# A nanobody against a SocA-like Panacea domain

The starting design is a nanobody that sits along a helical stretch of its target, an antitoxin SocA-like Panacea domain-containing protein from Thermoprotei. All structures and outcomes here are computed predictions, and none comes from an assay.

Target sequence: MRDPCVVWFIAYKLNPNVSLNRLEDRLLLQKIGYMVQEILGYNLGYKFSWYSYGPYSRTLSRDLHAYETACIARGNMLDDRSLSQLVDRFTSIYVKAQSLCKDEPMARTLEIIASIHMLAKNTYPPSTDPVADLLRIKPYIRRTCAEEIERMLIEEGIIDRLGSDQVK

Starting nanobody: QVQLQESGGGLVQPGGSLRLSCAASGSINDSFSAGWYRQAPGKQRELVAAIGSLGYTAYADSVKGRFTISRDNAKNTVYLQMNSLKPEDTAVYYCTAFNSLTKELYWGQGTQVTVSS

Modelled complex:
């Protein structure tokens, strides 16, 4: 069962001006969906693949467009404490990552989090050096931001220590 | 200011069909998205079908395969074709529209659909 309204709810809490007319916002919505499902463990019902701009779900893209009115209407009628807790958990991860990449916009920070996580956990074979792989594909990303975010994800237990964990 | 007016509701036997229309008056651009909600007595409003500005559609599980949402941008009208109607489909059906640029959400006044043997 697909649940795109969770993505709209979080996006509007973070930026009430988010719009499907802007590419950066469409990519932001994808990274929110990836993090909610793959990092926070809330099943949205989507399958994410690596694409030009990192983790992406075409089904999520279609649902975000199709359900926009419904999700906006539902959000105005919704008072759900579990969704508020999910927003808090999402924001906690984002704020930690943003403190490590202070000059980067939200969309870039979320892109780095989602990309490193996917390279480390959701590709086959898993990357042994997600930062190096990410920078090869997207050289505009600052290495220090990617390294600090990867370190934070390891410290939070979100991804495993690379190389050493496979040896045990 | 935009007003939405639903039409096409009525009384129908189980297994029958109805087509709801939602006509927009006023200034609404081609970037709107729309949907149909329904509310049965004593129940909360629920989503029935939605259609985005690019034409992607979505349906509640209870109506998949039976209902079809569509739109005619030239007429500023959204349609809901309802086939194989069941008594559980009895409700007031509300049209909605959302302008993603202005962030304005509009609701129609509703049209009654009654499915009864």
């Amino acid at each position: 069962m697909r649940d795109p309204c969770v993505v709209w709810f979080i996006a509007y809490k973070l930026n009430p001006n988010v719009s499907l007319n802007r590419l950066e916002d469409r990519l932001l919505l994808q990274k929110i969906g990836y993090m909610v499902q793959e990092i926070l463990g809330y099943n949205l019902g989507y399958k994410f693949s690596w694409y030009s701009y990192g983790p992406y779900s075409r089904t999520l893209s279609r649902d975000l467009h199709a359900y926009e009115t419904a999700c906006i209407a539902r959000g105005n009628m919704l008072d759900d404490r579990s969704l508020s807790q999910l927003v808090d958990r999402f924001t906690s991860i984002y704020v930690k990552a943003q403190s490590l990449c202070k000059d980067e916009p939200m969309a870039r920070t979320l892109e780095i989090i989602a990309s490193i996580h996917m390279l480390a956990k959701n590709t086959y074979p898993p990357s042994t050096d997600p930062v190096a792989d990410l920078l090869r594909i997207k050289p505009y990303i600052r290495r220090t931001c990617a390294e600090e975010i990867e370190r934070m994800l390891i410290e939070e237990g979100i991804i495993d220590r690379l190389g050493s964990d496979q040896v045990k | 200011q935009v007003q939405l007016q639903e039409s096409g509701g009525g009384l129908v036997q189980p297994g029958g069909s109805l087509r709801l229309s939602c006509a927009a008056s006023g200034s609404i651009n081609d970037s709107f998205s729309a949907g149909w909600y329904r509310q049965a007595p004593g129940k909360q409003r629920e989503l029935v079908a939605a259609i985005g500005s690019l034409g992607y559609t979505a349906y509640a599980d209870s109506v998949k395969g039976r209902f079809t949402i569509s739109r005619d941008n030239a007429k500023n009208t959204v349609y809901l074709q309802m086939n194989s109607l069941k008594p559980e489909d009895t409700a007031v059906y509300y049209c909605t529209a959302f302008n993603s640029l202005t962030k304005e959400l509009y609701w129609g006044q509703g049209t009654q659909v009654t499915v009864s043997s």

Numbering runs sequentially along each chain and follows no antibody scheme. The nanobody's CDR1 hydrogen-bonds to target Thr69, while CDR2 covers target Arg62 and His65 through Tyr67. CDR3 lies against target Glu68, Thr69 and Ile72 and reaches the loop at Asn17. Framework residues Tyr37, Leu47 and Trp107 together cover target Tyr67, Ala70, Ala73 and Met77.

Each mutant is built from, and compared with, the best design so far, called the parent sequence. Mutations are always in the nanobody.

## The contacts around target Tyr67 and Thr69

Do proline in place of Ala58 and valine in place of Leu101 leave binding affinity intact? No, predicted affinity drops sharply. CDR2's Ala58 rests against target Tyr67, while CDR3's Leu101 only grazes target Asn21. The mutant has no reliable pose, so its contacts are unknown, but proline may distort the backbone beside Tyr67.

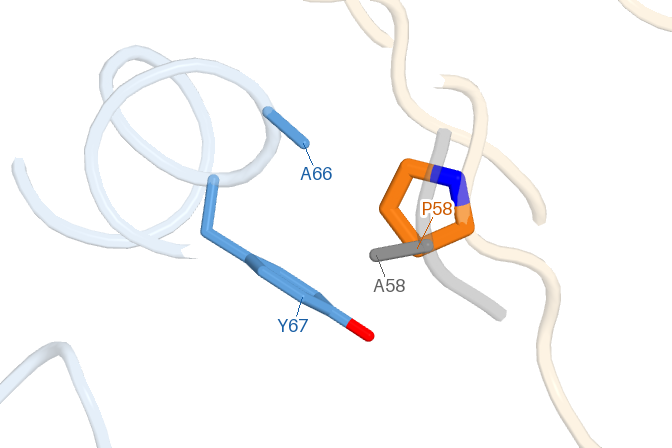
Proline in place of Ala58 near target Ala66 and Tyr67, with the old side chain gray, the new one orange and target residues blue. In every panel, a dashed line is a polar contact in that particular model; the text counts only contacts that most of the models share.

Are aspartate in place of Ser33 and proline in place of Lys103 tolerated? No, much of the predicted affinity is lost. Ser33 hydrogen-bonds to target Thr69, and Lys103 lies against target Asn17 and bonds to the backbone of Val18. The mutant cannot be placed reliably, perhaps because aspartate brings negative charge near target Glu68 or because proline cannot reach the loop.

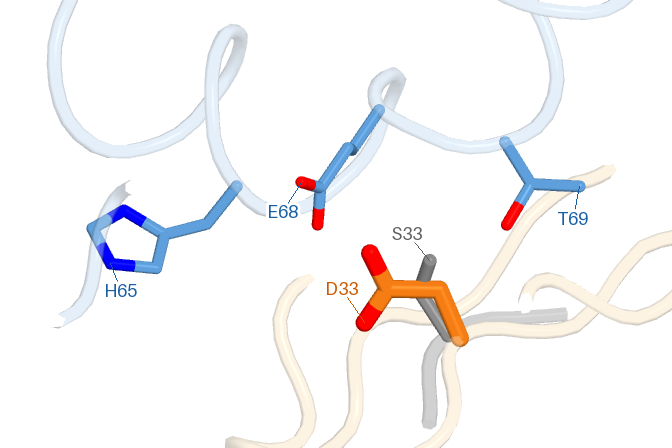
Aspartate in place of Ser33, laid onto the parent's pose near target His65, Glu68 and Thr69.

Do phenylalanine in place of Ala34 and proline in place of Ala58 make a better binder? No, a far worse one is predicted, with no dependable pose. Ala34 makes a backbone hydrogen bond to target Thr69, which a bulky ring could push out of line. The proline beside target Tyr67 is also a suspect.

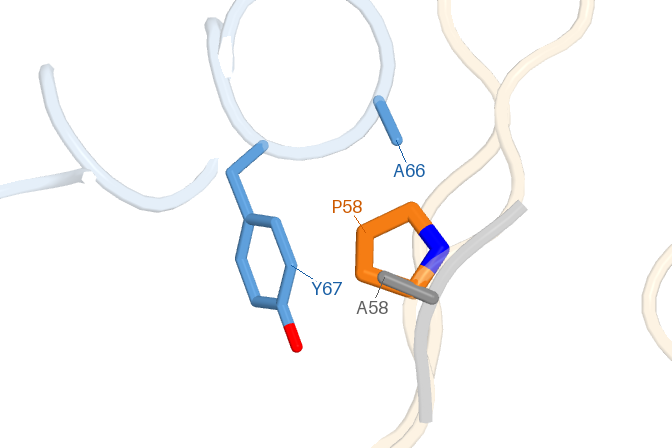
Proline in place of Ala58, laid onto the parent's pose near target Ala66 and Tyr67.

Does affinity survive aspartate in place of Tyr56 and isoleucine in place of Ala58? No, it is predicted to drop, and the pose becomes uncertain. The ring of Tyr56 covers target Arg62, His65 and Ala66. Aspartate might pair with the arginine but offers much less surface, and isoleucine may crowd target Tyr67.

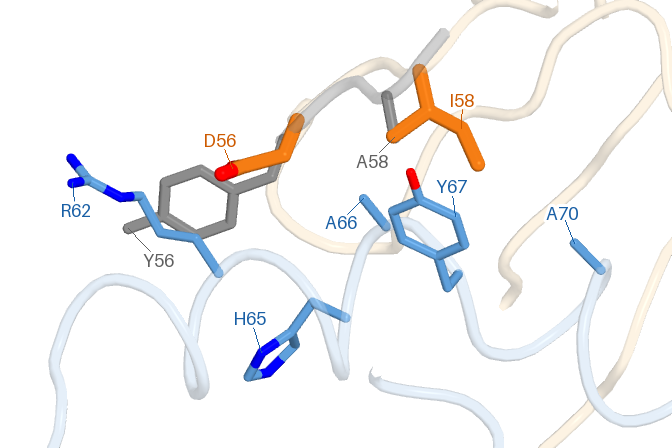
Aspartate in place of Tyr56 and isoleucine in place of Ala58, near target Arg62, His65, Ala66 and Tyr67.

## The loops on either side of target His65

Are tyrosine in place of Leu54 and aspartate in place of Phe98 tolerated? No, computed affinity falls steeply, and no clear pose emerges. Leu54 touches target His65, while Phe98 lies across target Glu68, Thr69 and Ile72. Swapping that ring for an acid beside Glu68 looks costly, though tyrosine could also be too large at 54.

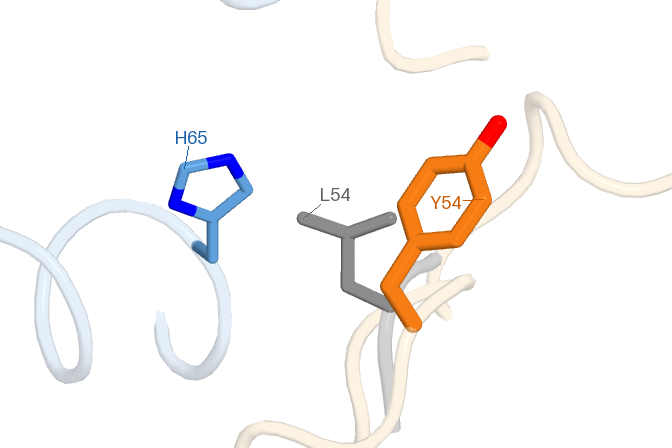
Tyrosine in place of Leu54, laid onto the parent's pose beside target His65.

Do proline in place of Gly52 and serine in place of Tyr56 improve the binder? No, it is predicted to be much worse, with its placement unresolved. Gly52 just brushes target His65 and Ala66, and proline could reshape CDR2 there. Serine also removes the ring that covers them and Arg62.

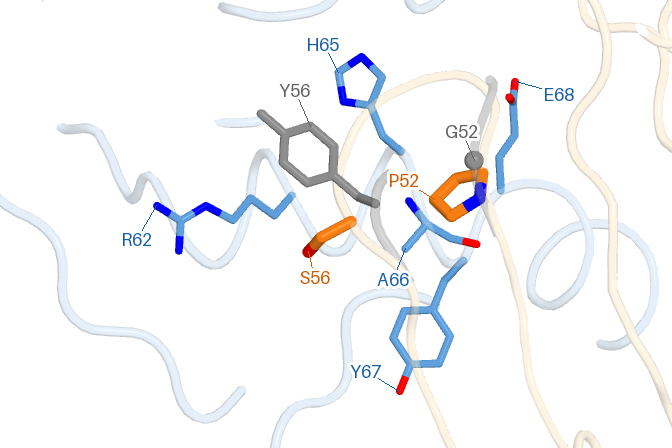
Serine in place of Tyr56 and proline in place of Gly52, laid onto the parent's pose near target Arg62, His65 and Ala66.

Do glutamate in place of Gly52 and arginine in place of Lys103 leave affinity intact? No, modelled affinity drops a long way, and there is no trustworthy pose. Arginine keeps the positive charge but may fit differently against target Asn17 and Val18. Glutamate adds bulk and charge near target His65, where there may be little room.

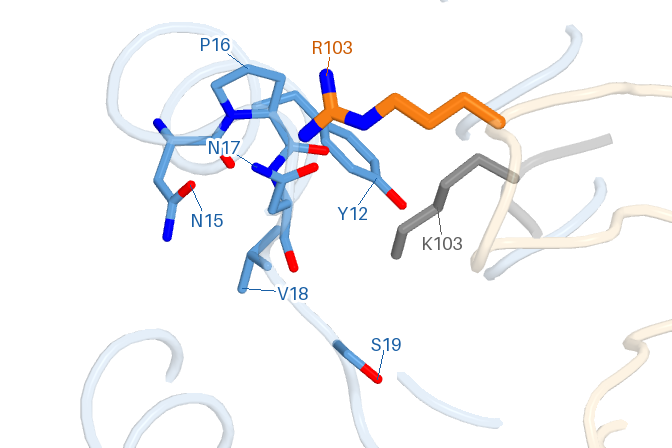
Arginine in place of Lys103, laid onto the parent's pose near target Tyr12, Asn17 and Val18.

Can the binder take lysine in place of Ser33 and valine in place of Ile51 without losing affinity? No, the predicted loss is large, and the pose is unsettled. Ile51 hardly meets target Ala66, whereas Ser33 bonds directly to Thr69. Lysine may be too long for that spot, even with acidic Glu68 nearby.

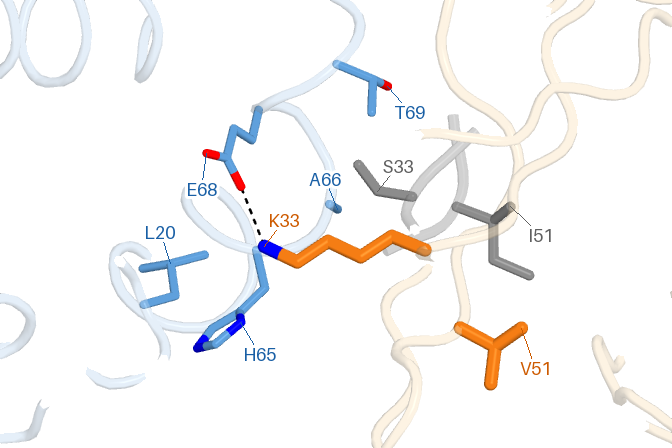
Lysine in place of Ser33 and valine in place of Ile51, near target His65, Ala66, Glu68 and Thr69.

## CDR2 and its flank

Do asparagine in place of Leu54 and glycine in place of Tyr59 make a better binder? Yes, a far better one is predicted, and both mutations enter the parent sequence. Asn54 touches target His65 as leucine did, and Gly59 skims target Tyr67 as tyrosine did. These contacts do not explain the gain, and neither mutation can take the credit alone.

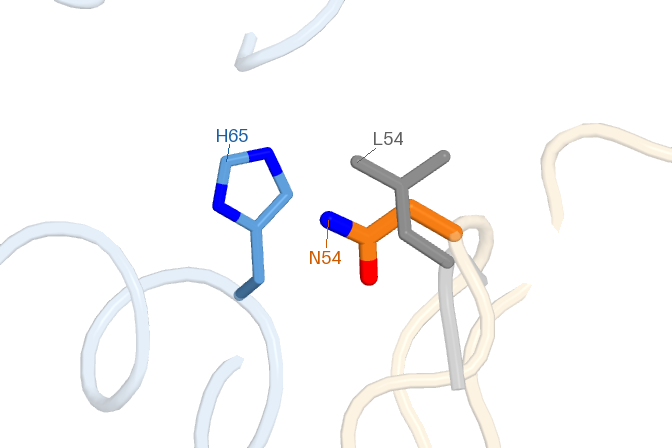
Asparagine in place of Leu54, beside target His65.

Does affinity hold with glutamate in place of Asn54 and proline in place of Ala58? No, it is predicted to fall sharply, leaving no credible pose. Glutamate puts a longer, charged side chain by target His65. Proline beside target Tyr67 again accompanies a large loss, although it always comes with another mutation.

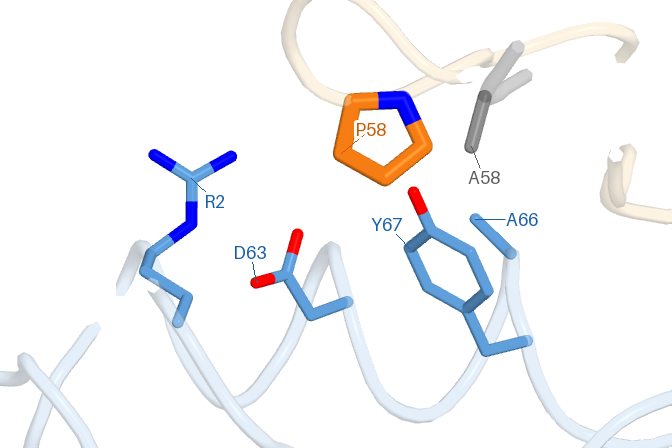
Proline in place of Ala58, near target Asp63, Ala66 and Tyr67.

## CDR1 and CDR3 over target Glu68 and Thr69

Are threonine in place of Ser33 and tyrosine in place of Phe98 tolerated? No, computed affinity is far lower, and the pose is in doubt. In this parent, Ser33 hydrogen-bonds to both target Glu68 and Thr69, and Phe98 lies against the same pair and Ile72. Either threonine's extra methyl or tyrosine's hydroxyl could upset that fit.

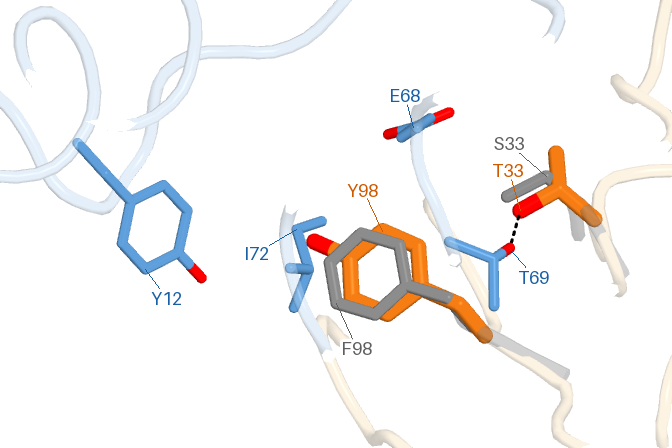
Tyrosine in place of Phe98 and threonine in place of Ser33, near target Tyr12, Glu68, Thr69 and Ile72.

Do glycine in place of Ser53 and tyrosine in place of Phe98 give a better binder? No, it is predicted to be about the same, so the parent stays. Position 53 has no lasting target contact either way, and Tyr98 keeps the contacts with target Glu68, Thr69 and Ile72. That points to Thr33 as the likelier problem in the previous mutant.

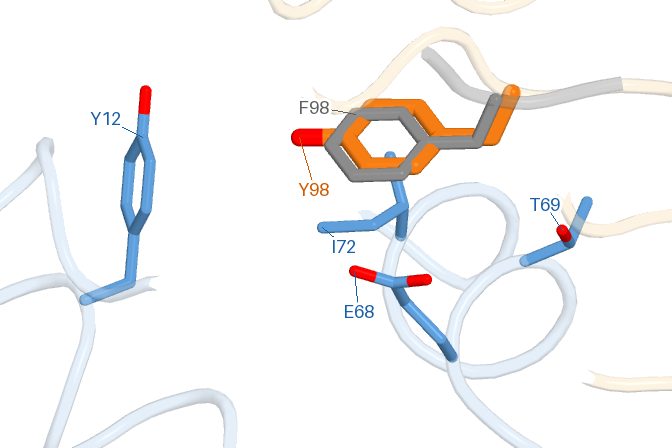
Tyrosine in place of Phe98, near target Tyr12, Glu68, Thr69 and Ile72.

Do leucine in place of Ala34 and tryptophan in place of Thr96 preserve affinity? No, predicted affinity drops steeply, and the mutant has no firm pose. Ala34 bonds to target Thr69 through its backbone, and Thr96 sits against the same residue. Larger side chains probably overfill this region.

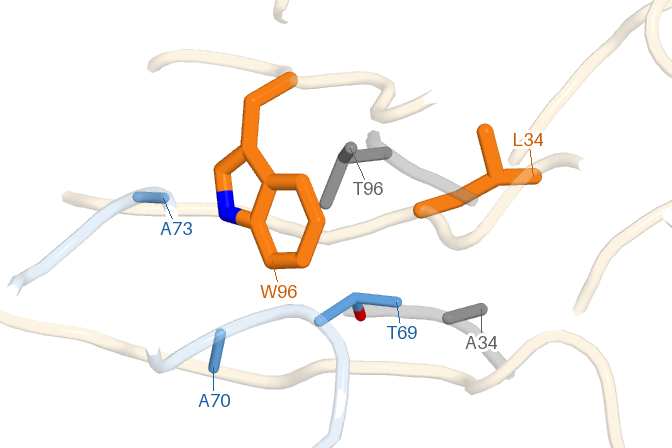
Tryptophan in place of Thr96 and leucine in place of Ala34, near target Thr69, Ala70 and Ala73.

## Along the helix from target Arg62 to Ala70

Are arginine in place of Tyr56 and tyrosine in place of Phe98 accepted without loss? No, modelled affinity falls. Tyr98 again keeps its contacts. Arg56 still touches target Arg62 but gives up His65 and brings two positive charges together, making it the probable cause.

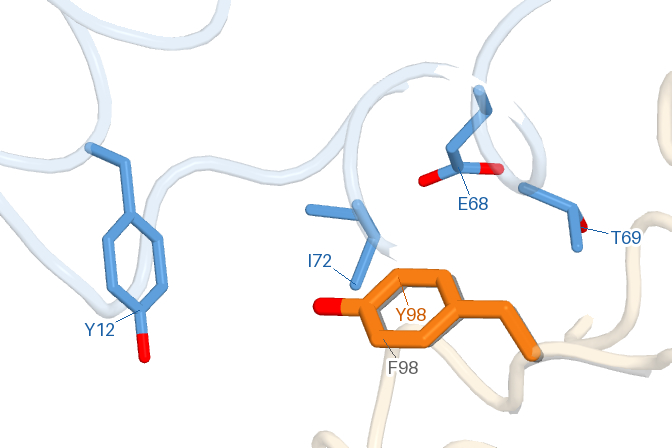
Tyrosine in place of Phe98, with target Tyr12, Glu68, Thr69 and Ile72.

Do alanine in place of Gly35 and phenylalanine in place of Tyr56 make a better binder? Yes, they are predicted to, and both join the parent sequence. Ala35 presses against target Thr69, which glycine only grazed. Phe56 keeps target Arg62 and His65 and adds Ala66. Closer nonpolar packing at either position could account for the gain.

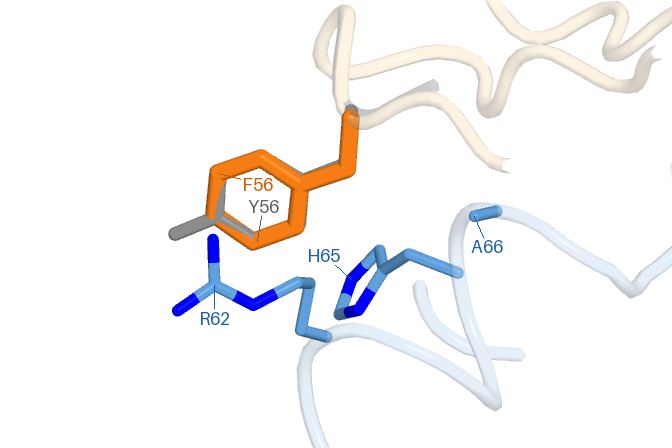
Phenylalanine in place of Tyr56, near target Arg62, His65 and Ala66.

Do glycine in place of Ser33 and glycine in place of Ala58 leave affinity intact? Yes, predicted affinity actually increases, and both are kept. Gly33 gives up the side-chain bonds to target Glu68 and Thr69 but retains the backbone bond to Thr69. Gly58 only brushes target Ala66 and Tyr67, where alanine rested on Tyr67.

Elsewhere, Gly59 gains a backbone hydrogen bond to target Tyr67, Lys103 bonds to target Tyr12, and Ala35 meets target Ala70. Phe56 loses target His65, and Thr96 loses target Thr69. Removing side chains may let the nanobody settle closer to the helix.

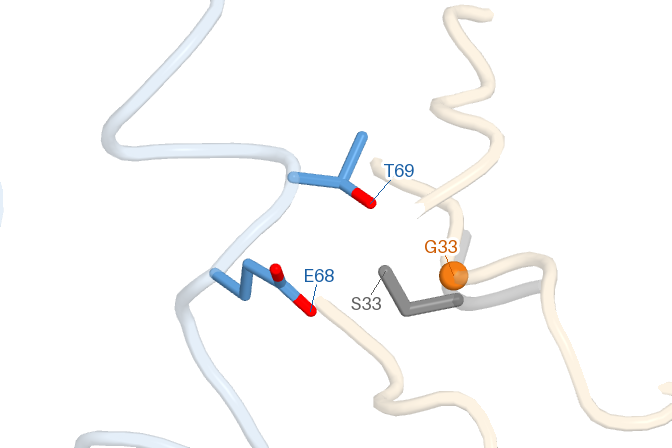
Glycine in place of Ser33, near target Glu68 and Thr69.

## What this target wants from a binder

The best design overall carries Gly33, Ala35, Asn54, Phe56, Gly58 and Gly59. It is predicted to bind far better than the starting nanobody, with a confidently modelled interface.

Final nanobody: QVQLQESGGGLVQPGGSLRLSCAASGSINDSFGAAWYRQAPGKQRELVAAIGSNGFTGGADSVKGRFTISRDNAKNTVYLQMNSLKPEDTAVYYCTAFNSLTKELYWGQGTQVTVSS

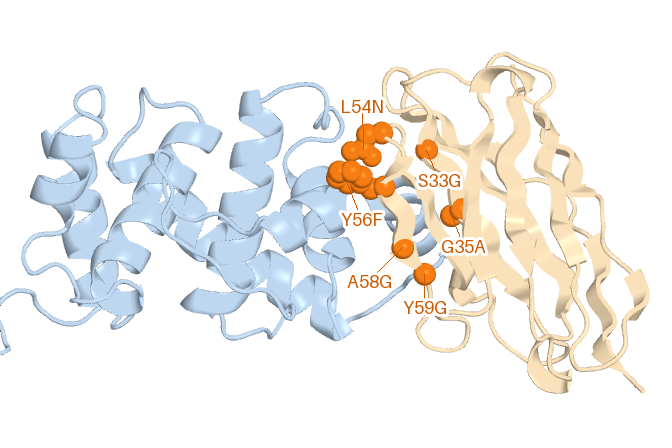
The final complex, with the target pale blue, the binder pale orange and side chains that differ from the start as orange spheres.

The predictions favor small residues where the nanobody's backbone meets the helix. Gly33 and Ala34 make backbone bonds to target Thr69, Thr57 to target Arg62, and Gly59 to target Tyr67, with Ala35 and Gly58 close by. They also favor aromatic rings on either side: phenylalanine at 56 over target Arg62 and Ala66, and phenylalanine or tyrosine at 98 over target Glu68, Thr69 and Ile72.

The best model keeps Asn54 against target His65 and Lys103 reaching target Tyr12, Asn17 and Val18. Framework residues Tyr37, Arg45, Leu47 and Trp107, with Ala50 and Leu105, cover target Tyr67, Ala70, Ala73 and Met77, though no mutant tests them.

The predictions disfavor anything larger than serine at 33, bulk at 34, 52 or 96, proline or isoleucine at 58, and charged or small polar replacements for the rings. Because every mutant pairs two mutations, these preferences are inferences from the overall pattern.